Scientist: The target is sporulation protein YqfC from Thermoactinomycetaceae: MRKWASDWLDLPVHVASDAPRIEIIGSMTMQVENYQEIEKFNADELLLKTKTGILKIEGKQLKIKAIQPEVVWVEGKIQGFQFQE

The starting nanobody, numbered sequentially along its chain, is: QLQLVESGGGLVQPGGSLRLSCEASGSTSGIWLTAWYRQAPGKQRELVAWIIRSGSTDYADSVKGRFTISRDNAKNTVYLQMNSLRPEDTAIYYCAALERKNGKRTQHWGKGTPVTVSS

Predicted complex (target, then binder):
């Protein structure tokens, strides 16, 4: 199923890698790829700097479970996200 | 070239304290996050605490209230104050830094400093 969806959305990886990519699993887990920095974090709010702007993640009991150069893994009650300039 | 050197590990009794240091040398202006990880024998490496450029910090639940991460920018050093140590805190503690410089994202690791909590 994911391979099928990936095929019709198949953009060259290097073209798509300039933008952040968000994967949400249920309401409790979010993985953000291709971010630049964590600008702010607390239990209710995560601000990620990206090449195209600030990604604000809102929630409750947010916890960063893994931090890698281009990937961050967030758990908690995810209530929303929005892109800001 | 950015290098990270940990120090301050050792043998300590349960309930004791240790202060780990992570000194960064070389070009440090691109560092935006410094973290402590630990790895016990037979276990996966786990994130313990981190501090970002703005000064925000966070901790693994297992150490919250007992460990404190802090930074001295004048010395390019990040500290981990470990209080009320327990046998399960026994691990090799690693310092890591995330750097962004000239558009490039890199992660740097120290070689680790062993901590043993045993009676």
């Amino acid at each position: 199923m994911r391979k099928w969806a990936s095929d019709w959305l198949d953009l060259p990886v290097h073209v798509a890698s300039d933008a952040p990519r968000i994967e949400i699993i249920g309401s409790m887990t979010m993985q953000v790829e291709n971010y630049q920095e964590i600008e702010k974090f607390n239990a209710d709010e995560l601000l990620l700097k990206t090449k195209t702007g600030i990604l604000k993640i809102e929630g409750k009991q947010l916890k960063i479970k893994a931090i890698q150069p281009e990937v961050v893994w967030v758990e908690g009650k995810i209530q929303g996200f929005q892109f800001q300039e | 070239q950015l290098q990270l050197v940990e120090s301050g590990g050792g043998l300590v009794q349960p309930g004791g304290s240790l202060r780990l240091s992570c000194e960064a040398s070389g070009s440090t202006s691109g560092i935006w996050l410094t973290a402590w990880y630990r790895q016990a024998p037979g276990k996966q490496r786990e994130l313990v605490a981190w501090i970002i450029r703005s000064g925000s910090t966070d901790y693994a639940d297992s150490v919250k209230g007992r460990f404190t991460i802090s930074r001295d920018n004048a010395k390019n050093t990040v500290y981990l104050q470990m209080n009320s140590l327990r046998p399960e805190d026994t691990a090799i503690y690693y310092c890591a830094a995330l750097e962004r410089k000239n558009g490039k994202r890199t992660q740097h690791w120290g070689k680790g400093t062993p901590v043993t909590v045993s009676s």

Colleague: None of these binders has been made or tested, so every structure and binding effect is a prediction.

Scientist: How does a design with the binder swaps W50→Y and S56→F rank against the start?

Colleague: Far below it in predicted binding. In CDR2, W50 rests against the target's hydrophobic F41, I64 and I67, while S56 only grazes F41. The variant has no reliable placement. Tyrosine may cover that patch poorly, or phenylalanine may crowd its edge.

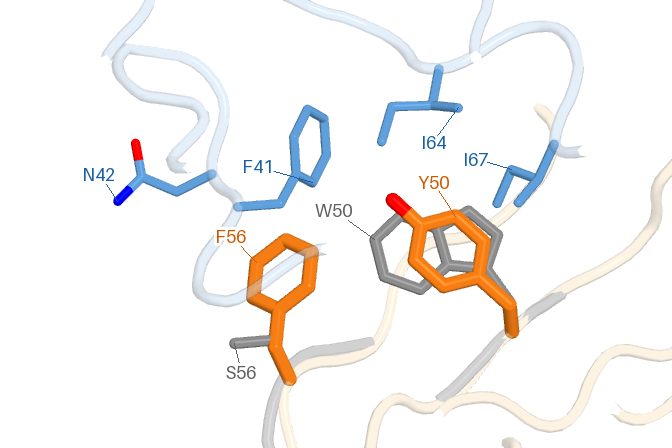
W50→Y and S56→F overlaid on the earlier pose, with old side chains gray, new ones orange and target residues, including F41, I64 and I67, blue. The close-ups each come from a single predicted structure, whose polar contacts are dashed; some don't hold up in repeat predictions, and the text doesn't count them.

Scientist: Any binding penalty from L33→V with D58→Y?

Colleague: Yes, a large predicted penalty, and the binding mode becomes uncertain. The binder's L33 touches target I67, and its D58 meets target F41 and forms a salt bridge with K63. Valine has less reach and tyrosine has no negative charge, so either could be responsible.

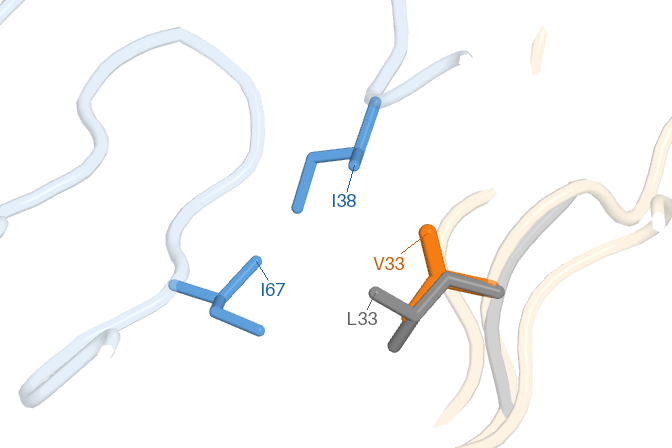
L33→V overlaid on the earlier pose, near target I38 and I67.

Scientist: Is binding diminished with S56→D and Q107→M?

Colleague: No, it is predicted to be enhanced, and this becomes the current lead. Where serine only brushes target F41, D56 hydrogen-bonds to its backbone. In CDR3, M107 lies against target P69 as glutamine does, perhaps suiting the nonpolar ring better. Either gain might outweigh the lost hydrogen bond between binder R105 and target N34.

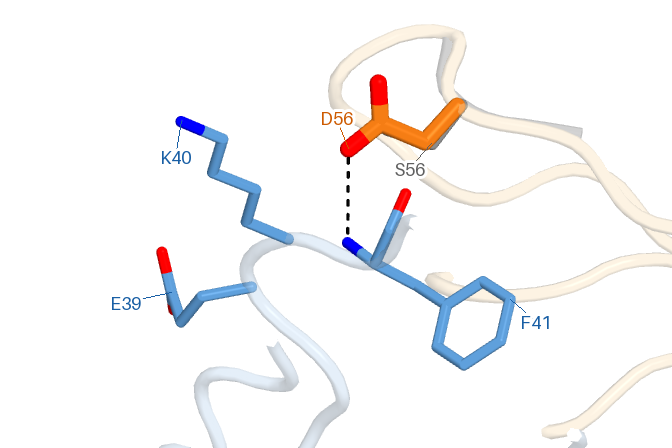
S56→D beside target E39, K40 and F41.

Scientist: What happens to affinity with T28→I, G55→D and M107→Q?

Colleague: Predicted affinity falls sharply, with no dependable pose. Neither T28 nor G55 makes lasting contact with the target, whereas M107 touches target P69. Losing methionine is one possible cause, though replacing a flexible glycine could also strain CDR2.

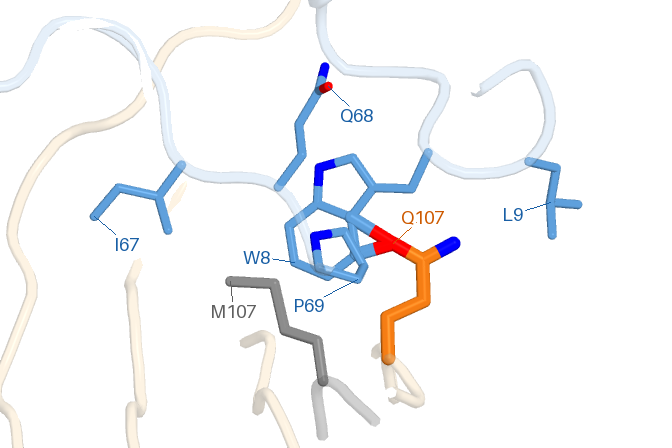
M107→Q with target I67, Q68 and P69.

Scientist: Does binding rise after W50→L and S54→Y?

Colleague: No, it is expected to fall steeply, and the variant's position is unresolved. Binder S54 just skims target E39, so tyrosine adds bulk at the rim. Leucine keeps position 50 hydrophobic but may be too small to span target F41, I64 and I67 as tryptophan does.

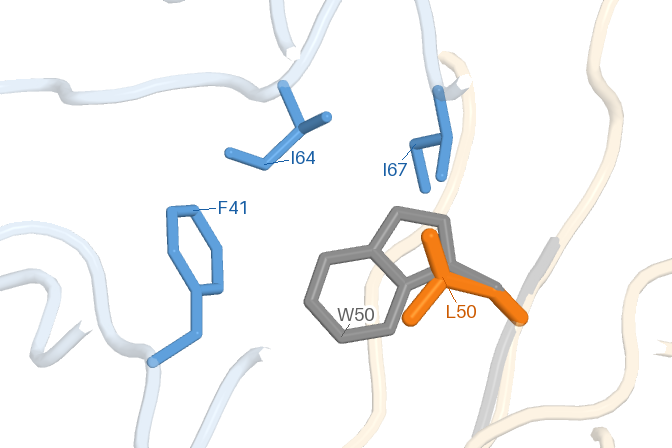
W50→L superimposed on the earlier pose, with target F41, I64 and I67.

Scientist: Where do T28→I and M107→Q rank against the current lead, with G55 left alone?

Colleague: Far below it in the predictions, again without a trustworthy pose, so the loss doesn't require G55→D. Contact with target P69 makes M107 the likelier explanation, but an indirect effect of T28→I remains possible.

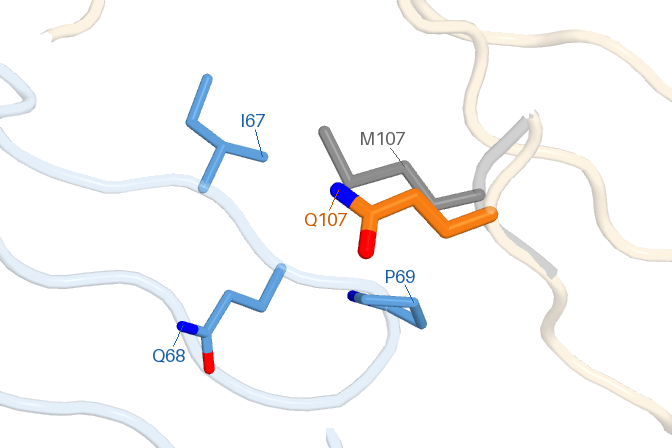
M107→Q near target I67, Q68 and P69.

Scientist: Is there a penalty for S54→Y, Y59→E and R105→K?

Colleague: Yes, a heavy one is predicted, and the new contacts can't be assigned. Binder R105 hydrogen-bonds to the backbone of target Y35, touches P69 and pairs with E70. Lysine keeps the charge but may miss that geometry. Binder Y59 bonds to target K63 through its own backbone, which glutamate could also do, although losing the ring or enlarging S54 might matter.

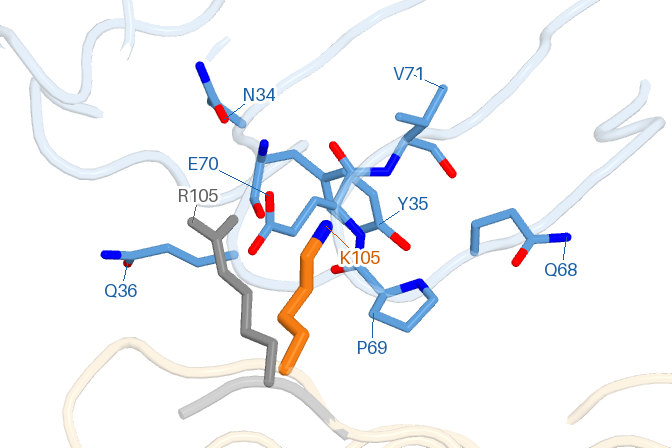
R105→K overlaid on the earlier pose, near target Y35, P69 and E70.

Scientist: Do R100→G, R105→L and T106→P diminish binding?

Colleague: Yes, modelled binding is greatly diminished, with no clear pose. The swaps remove the arginines that form salt bridges from binder R100 to target E37 and from binder R105 to target E70. T106 hardly reaches target P69, but introducing proline and glycine could also reshape CDR3.

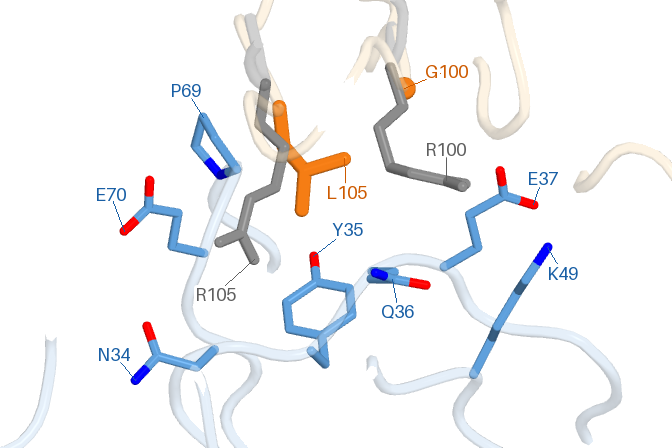
R105→L and R100→G set on the earlier pose, with target Q36, E37, P69 and E70.

Scientist: How does affinity respond to L98→W and N102→G?

Colleague: Predicted affinity rises, and both swaps enter the current lead. Binder L98 touches target P69, while the larger W98 lies against I67 and Q68, possibly covering more of that strand. Position 102 makes no sustained contact either way, though glycine might help the loop turn.

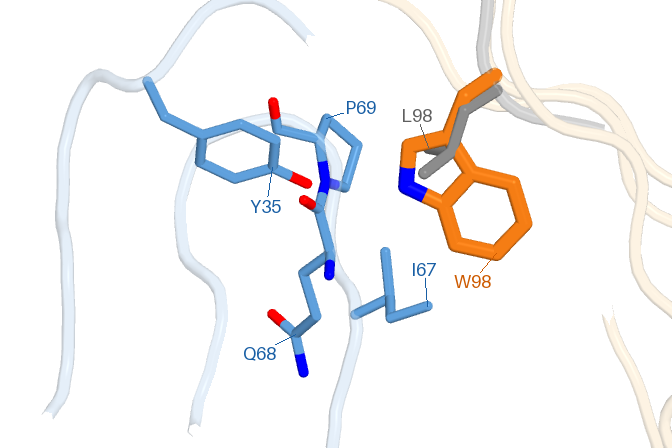
L98→W beside target I67, Q68 and P69.

Scientist: Does binding go up with D56→S, W98→L and M107→Q?

Colleague: No, computed binding drops a long way. Binder position 56 loses its hydrogen bond to the target's F41 backbone, and 98 retreats from target I67 and Q68 to P69, which Q107 still touches. A new bond from binder S54 to the target's E39 backbone apparently can't compensate. This is the starting sequence plus N102→G, so that swap alone doesn't account for the progress.

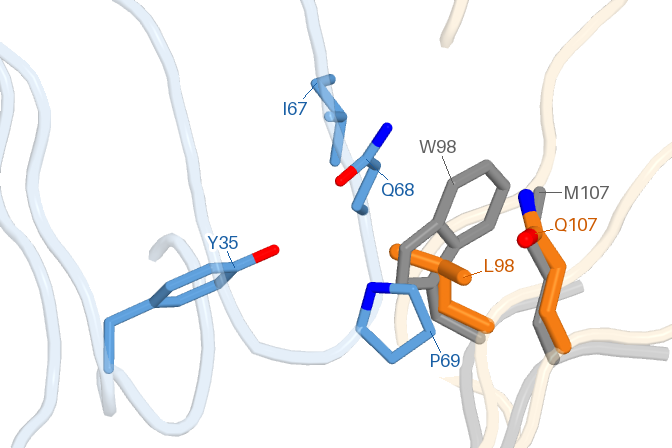
W98→L and M107→Q with target I67, Q68 and P69.

Scientist: How should W32→F with R105→N be ranked?

Colleague: Above the current lead in predicted binding, so it takes over. In CDR1, F32 keeps tryptophan's contacts with target Y35 and E37 but loses I38. Binder R105 bonds to the target backbone at Y35, whereas N105 also bonds at Q36 and P69. A short amide may fit this exposed backbone well, though the swaps aren't separated. The gain comes despite binder R100 losing its salt bridge to target E37, and R100 also escapes the like charge of target K49.

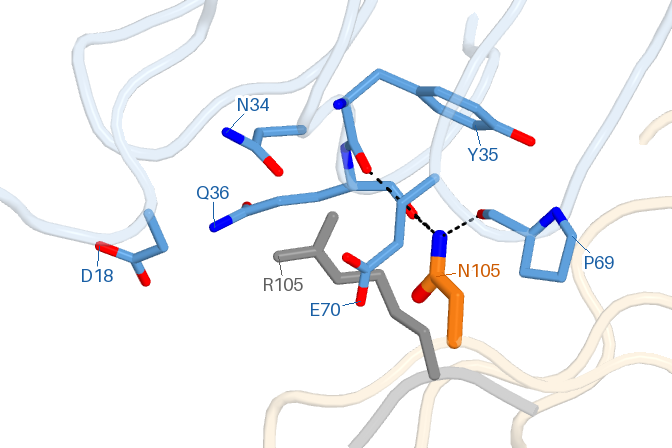
R105→N among target Y35, Q36, P69 and E70.

Scientist: Any cost to binding from W98→L, K104→R and M107→L?

Colleague: None to speak of is predicted, and no bonus either, so the current lead stays. Binder L98 keeps target I67 and P69 but gives up tryptophan's contact and backbone hydrogen bond at Q68. L107 still meets target P69, and R104 loses lysine's faint touch on target E70. Binder N105 also leaves E70, while R100 gains contact with target E37. Leucine seems adequate at 98 and 107 here.

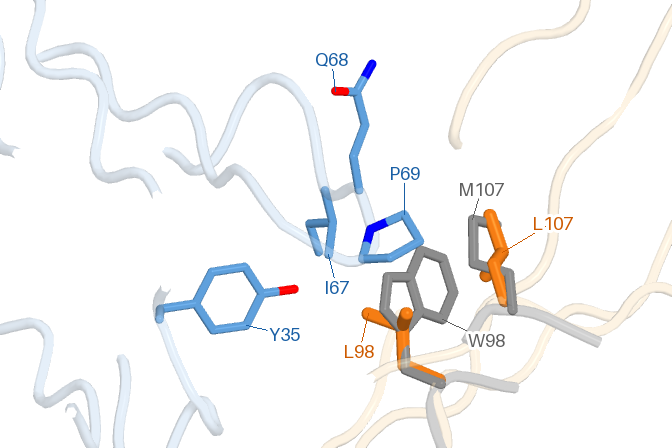
W98→L and M107→L beside target I67, Q68 and P69.

Scientist: Is binding weakened by F32→R and N105→T?

Colleague: Yes, severely, according to the prediction. Binder R32 gains a salt bridge with target E37 but loses the ring's contact with Y35. T105 still touches target P69 but makes none of asparagine's backbone hydrogen bonds. An added charge pair appears to be a poor trade for those interactions.

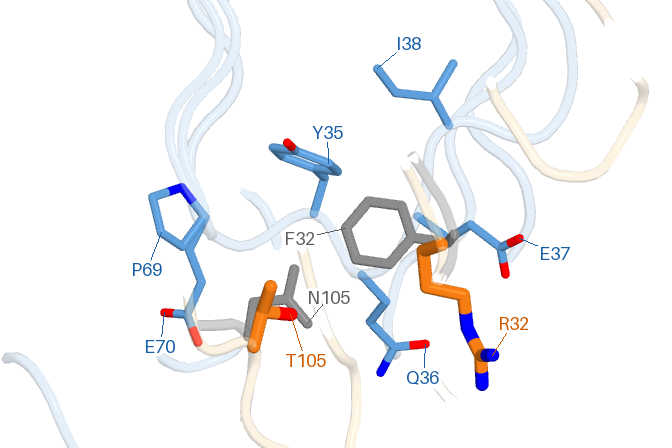
N105→T and F32→R with target Y35, Q36, E37 and P69.

Scientist: What do R100→Y and N105→F do to affinity?

Colleague: Expected affinity falls a great deal, and no convincing pose emerges. Binder R100 lies along target Q36, where tyrosine may fit differently. Phenylalanine at 105 is bulky and has no side-chain hydrogen-bonding groups, which probably makes it a poor partner for the target backbone there.

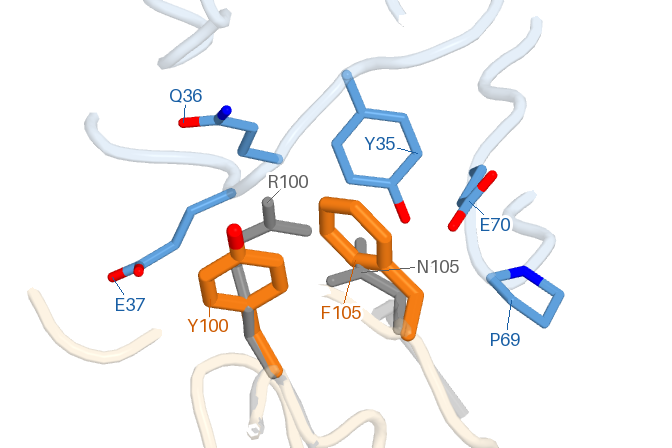
N105→F and R100→Y overlaid on the earlier pose, near target Y35, Q36, E37 and P69.

Scientist: Does binding increase with R53→H and D56→S?

Colleague: No, it is predicted to fall sharply. Binder R53 forms a salt bridge with target E37, while the shorter, mostly neutral histidine holds no stable contact. S56 keeps aspartate's contact and backbone hydrogen bond with target F41, which points toward position 53 as the cause. New contacts from binder I52 and S54 to target E39, and from binder R100 to target E37, don't make up for the loss.

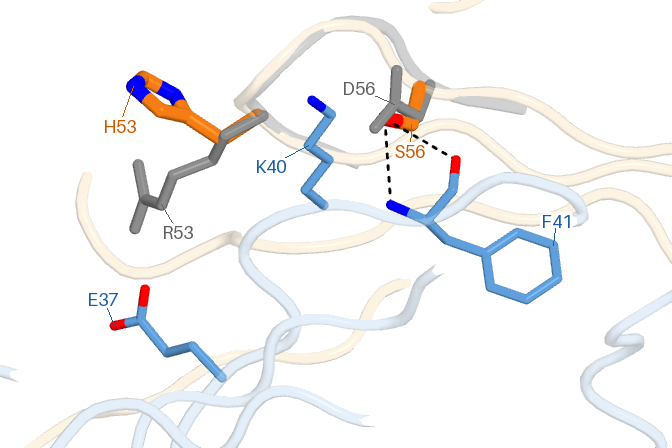
D56→S and R53→H with target E37, K40 and F41.

Scientist: Where does a design with F32→W, W98→L and K104→R rank?

Colleague: Above the current lead in modelled binding, and all three swaps carry forward. Binder W32 regains target I38 alongside Y35 and E37, and binder R100 picks up E37. Meanwhile L98 keeps only target P69, R104 has no settled contact, and N105 loses its bond to target Y35 and its contact with E70. Since W98→L and K104→R come out level when paired with M107→L, the broader ring at 32 is a plausible source of the gain, though it isn't isolated.

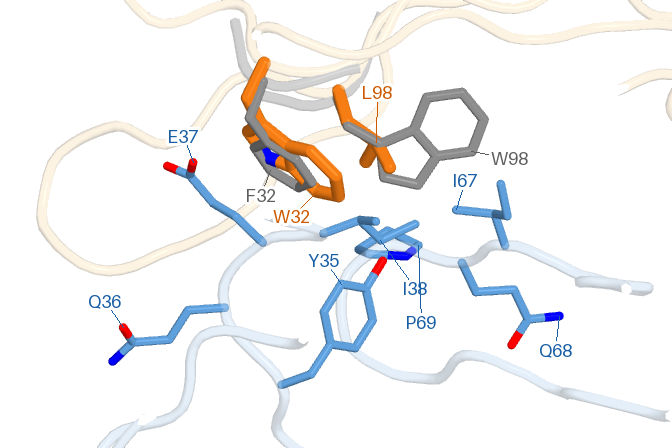
F32→W and W98→L with target Y35, E37, I38 and P69.

Scientist: Do I52→T, T57→A and D58→S carry a penalty?

Colleague: Yes, a penalty is predicted. Binder T52 keeps target I38 but loses isoleucine's contact with K40, and A57 gives up a marginal touch on target F41. S58 stays against F41 but loses the salt bridge to target K63. The pairing of binder R53 with target E37 also disappears, so the smaller side chains may loosen CDR2 generally.

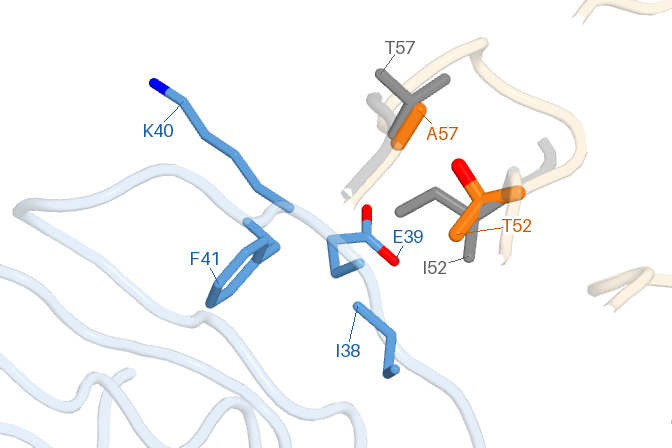
I52→T and T57→A beside target I38, K40 and F41.

Scientist: Is binding reduced with W32→F and N105→R?

Colleague: Yes, computed binding is much reduced. Binder F32 loses target I38, and R105 bonds to the target backbone at Y35 and P69 instead of Q36 and P69. Binder R100 gains a hydrogen bond to target Q36 and a salt bridge to E37, but binder L47 and D58 no longer sit snugly against target I67 and K63, respectively. These mixed changes don't readily explain so large a drop.

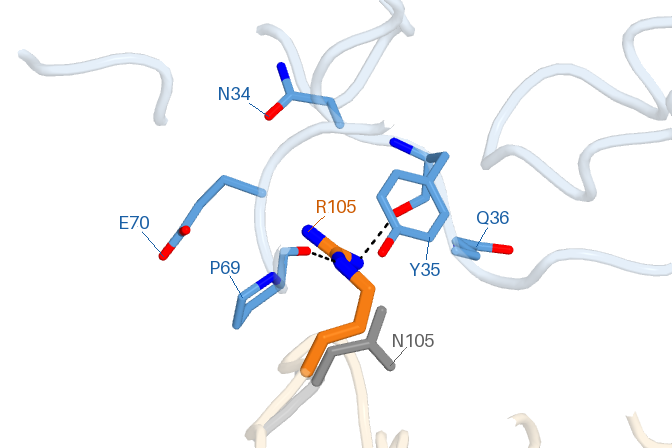
N105→R among target Y35, Q36 and P69.

Scientist: What happens to affinity with R53→H and D56→R?

Colleague: Predicted affinity falls steeply, and the variant can't be placed reliably. Binder R53, the partner of target E37, is gone again. Arginine at 56 also puts a long, positive side chain near target K40, where it might be repelled or disturb the bond to the F41 backbone.

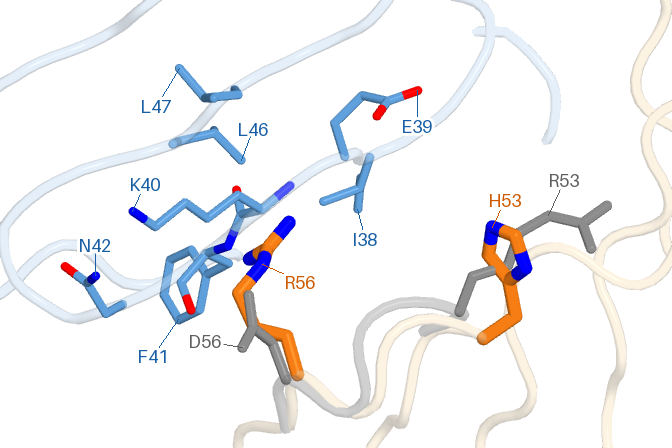
D56→R and R53→H superimposed on the earlier pose, near target E39, K40 and F41.

Scientist: Which design comes out best overall?

Colleague: The lead formed by F32→W, W98→L and K104→R: QLQLVESGGGLVQPGGSLRLSCEASGSTSGIWLTAWYRQAPGKQRELVAWIIRSGDTDYADSVKGRFTISRDNAKNTVYLQMNSLRPEDTAIYYCAALERKGGRNTMHWGKGTPVTVSS

Relative to the start it carries S56→D, N102→G, K104→R, R105→N and Q107→M, with W32 and L98 restored. It is predicted to bind far better than the start, and its interface is modelled with confidence.

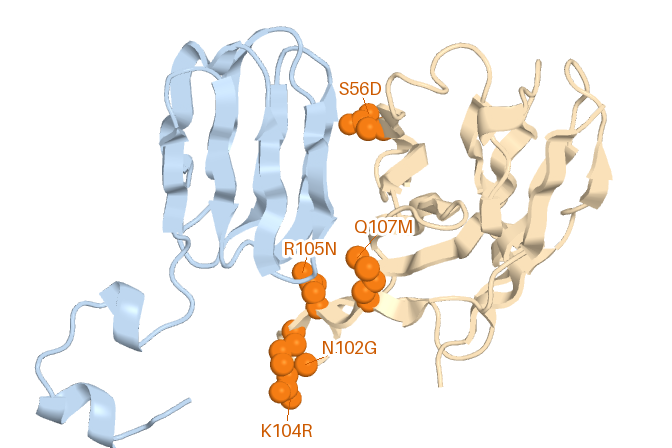
The whole final complex, with the target pale blue, the binder pale orange and side chains that differ from the start as orange spheres.

Scientist: So what does this target want from a binder?

Colleague: The predictions favor broad hydrophobic cover on its strands: binder W50 over target F41, I64 and I67, binder L33 and L47 beside I67, binder I52 against target I38 and K40, and binder W32 across target Y35, E37 and I38. Around target P69 they favor nonpolar side chains, with leucine or tryptophan at binder position 98 and methionine or perhaps leucine at 107.

They also favor well-placed polar groups. Binder R53 pairs with target E37, and binder D58 and D61 with target K63, while the binder's short D56 and N105 hydrogen-bond to the target backbone, at F41 and at Q36 and P69 respectively.

Because the swaps come in groups, single-position preferences remain inferences. With that limit, the predictions argue against shrinking binder W50, removing the charges at 53 or 58, returning to glutamine at 107, or putting bulky side chains at 56 or hydrophobic ones at 105.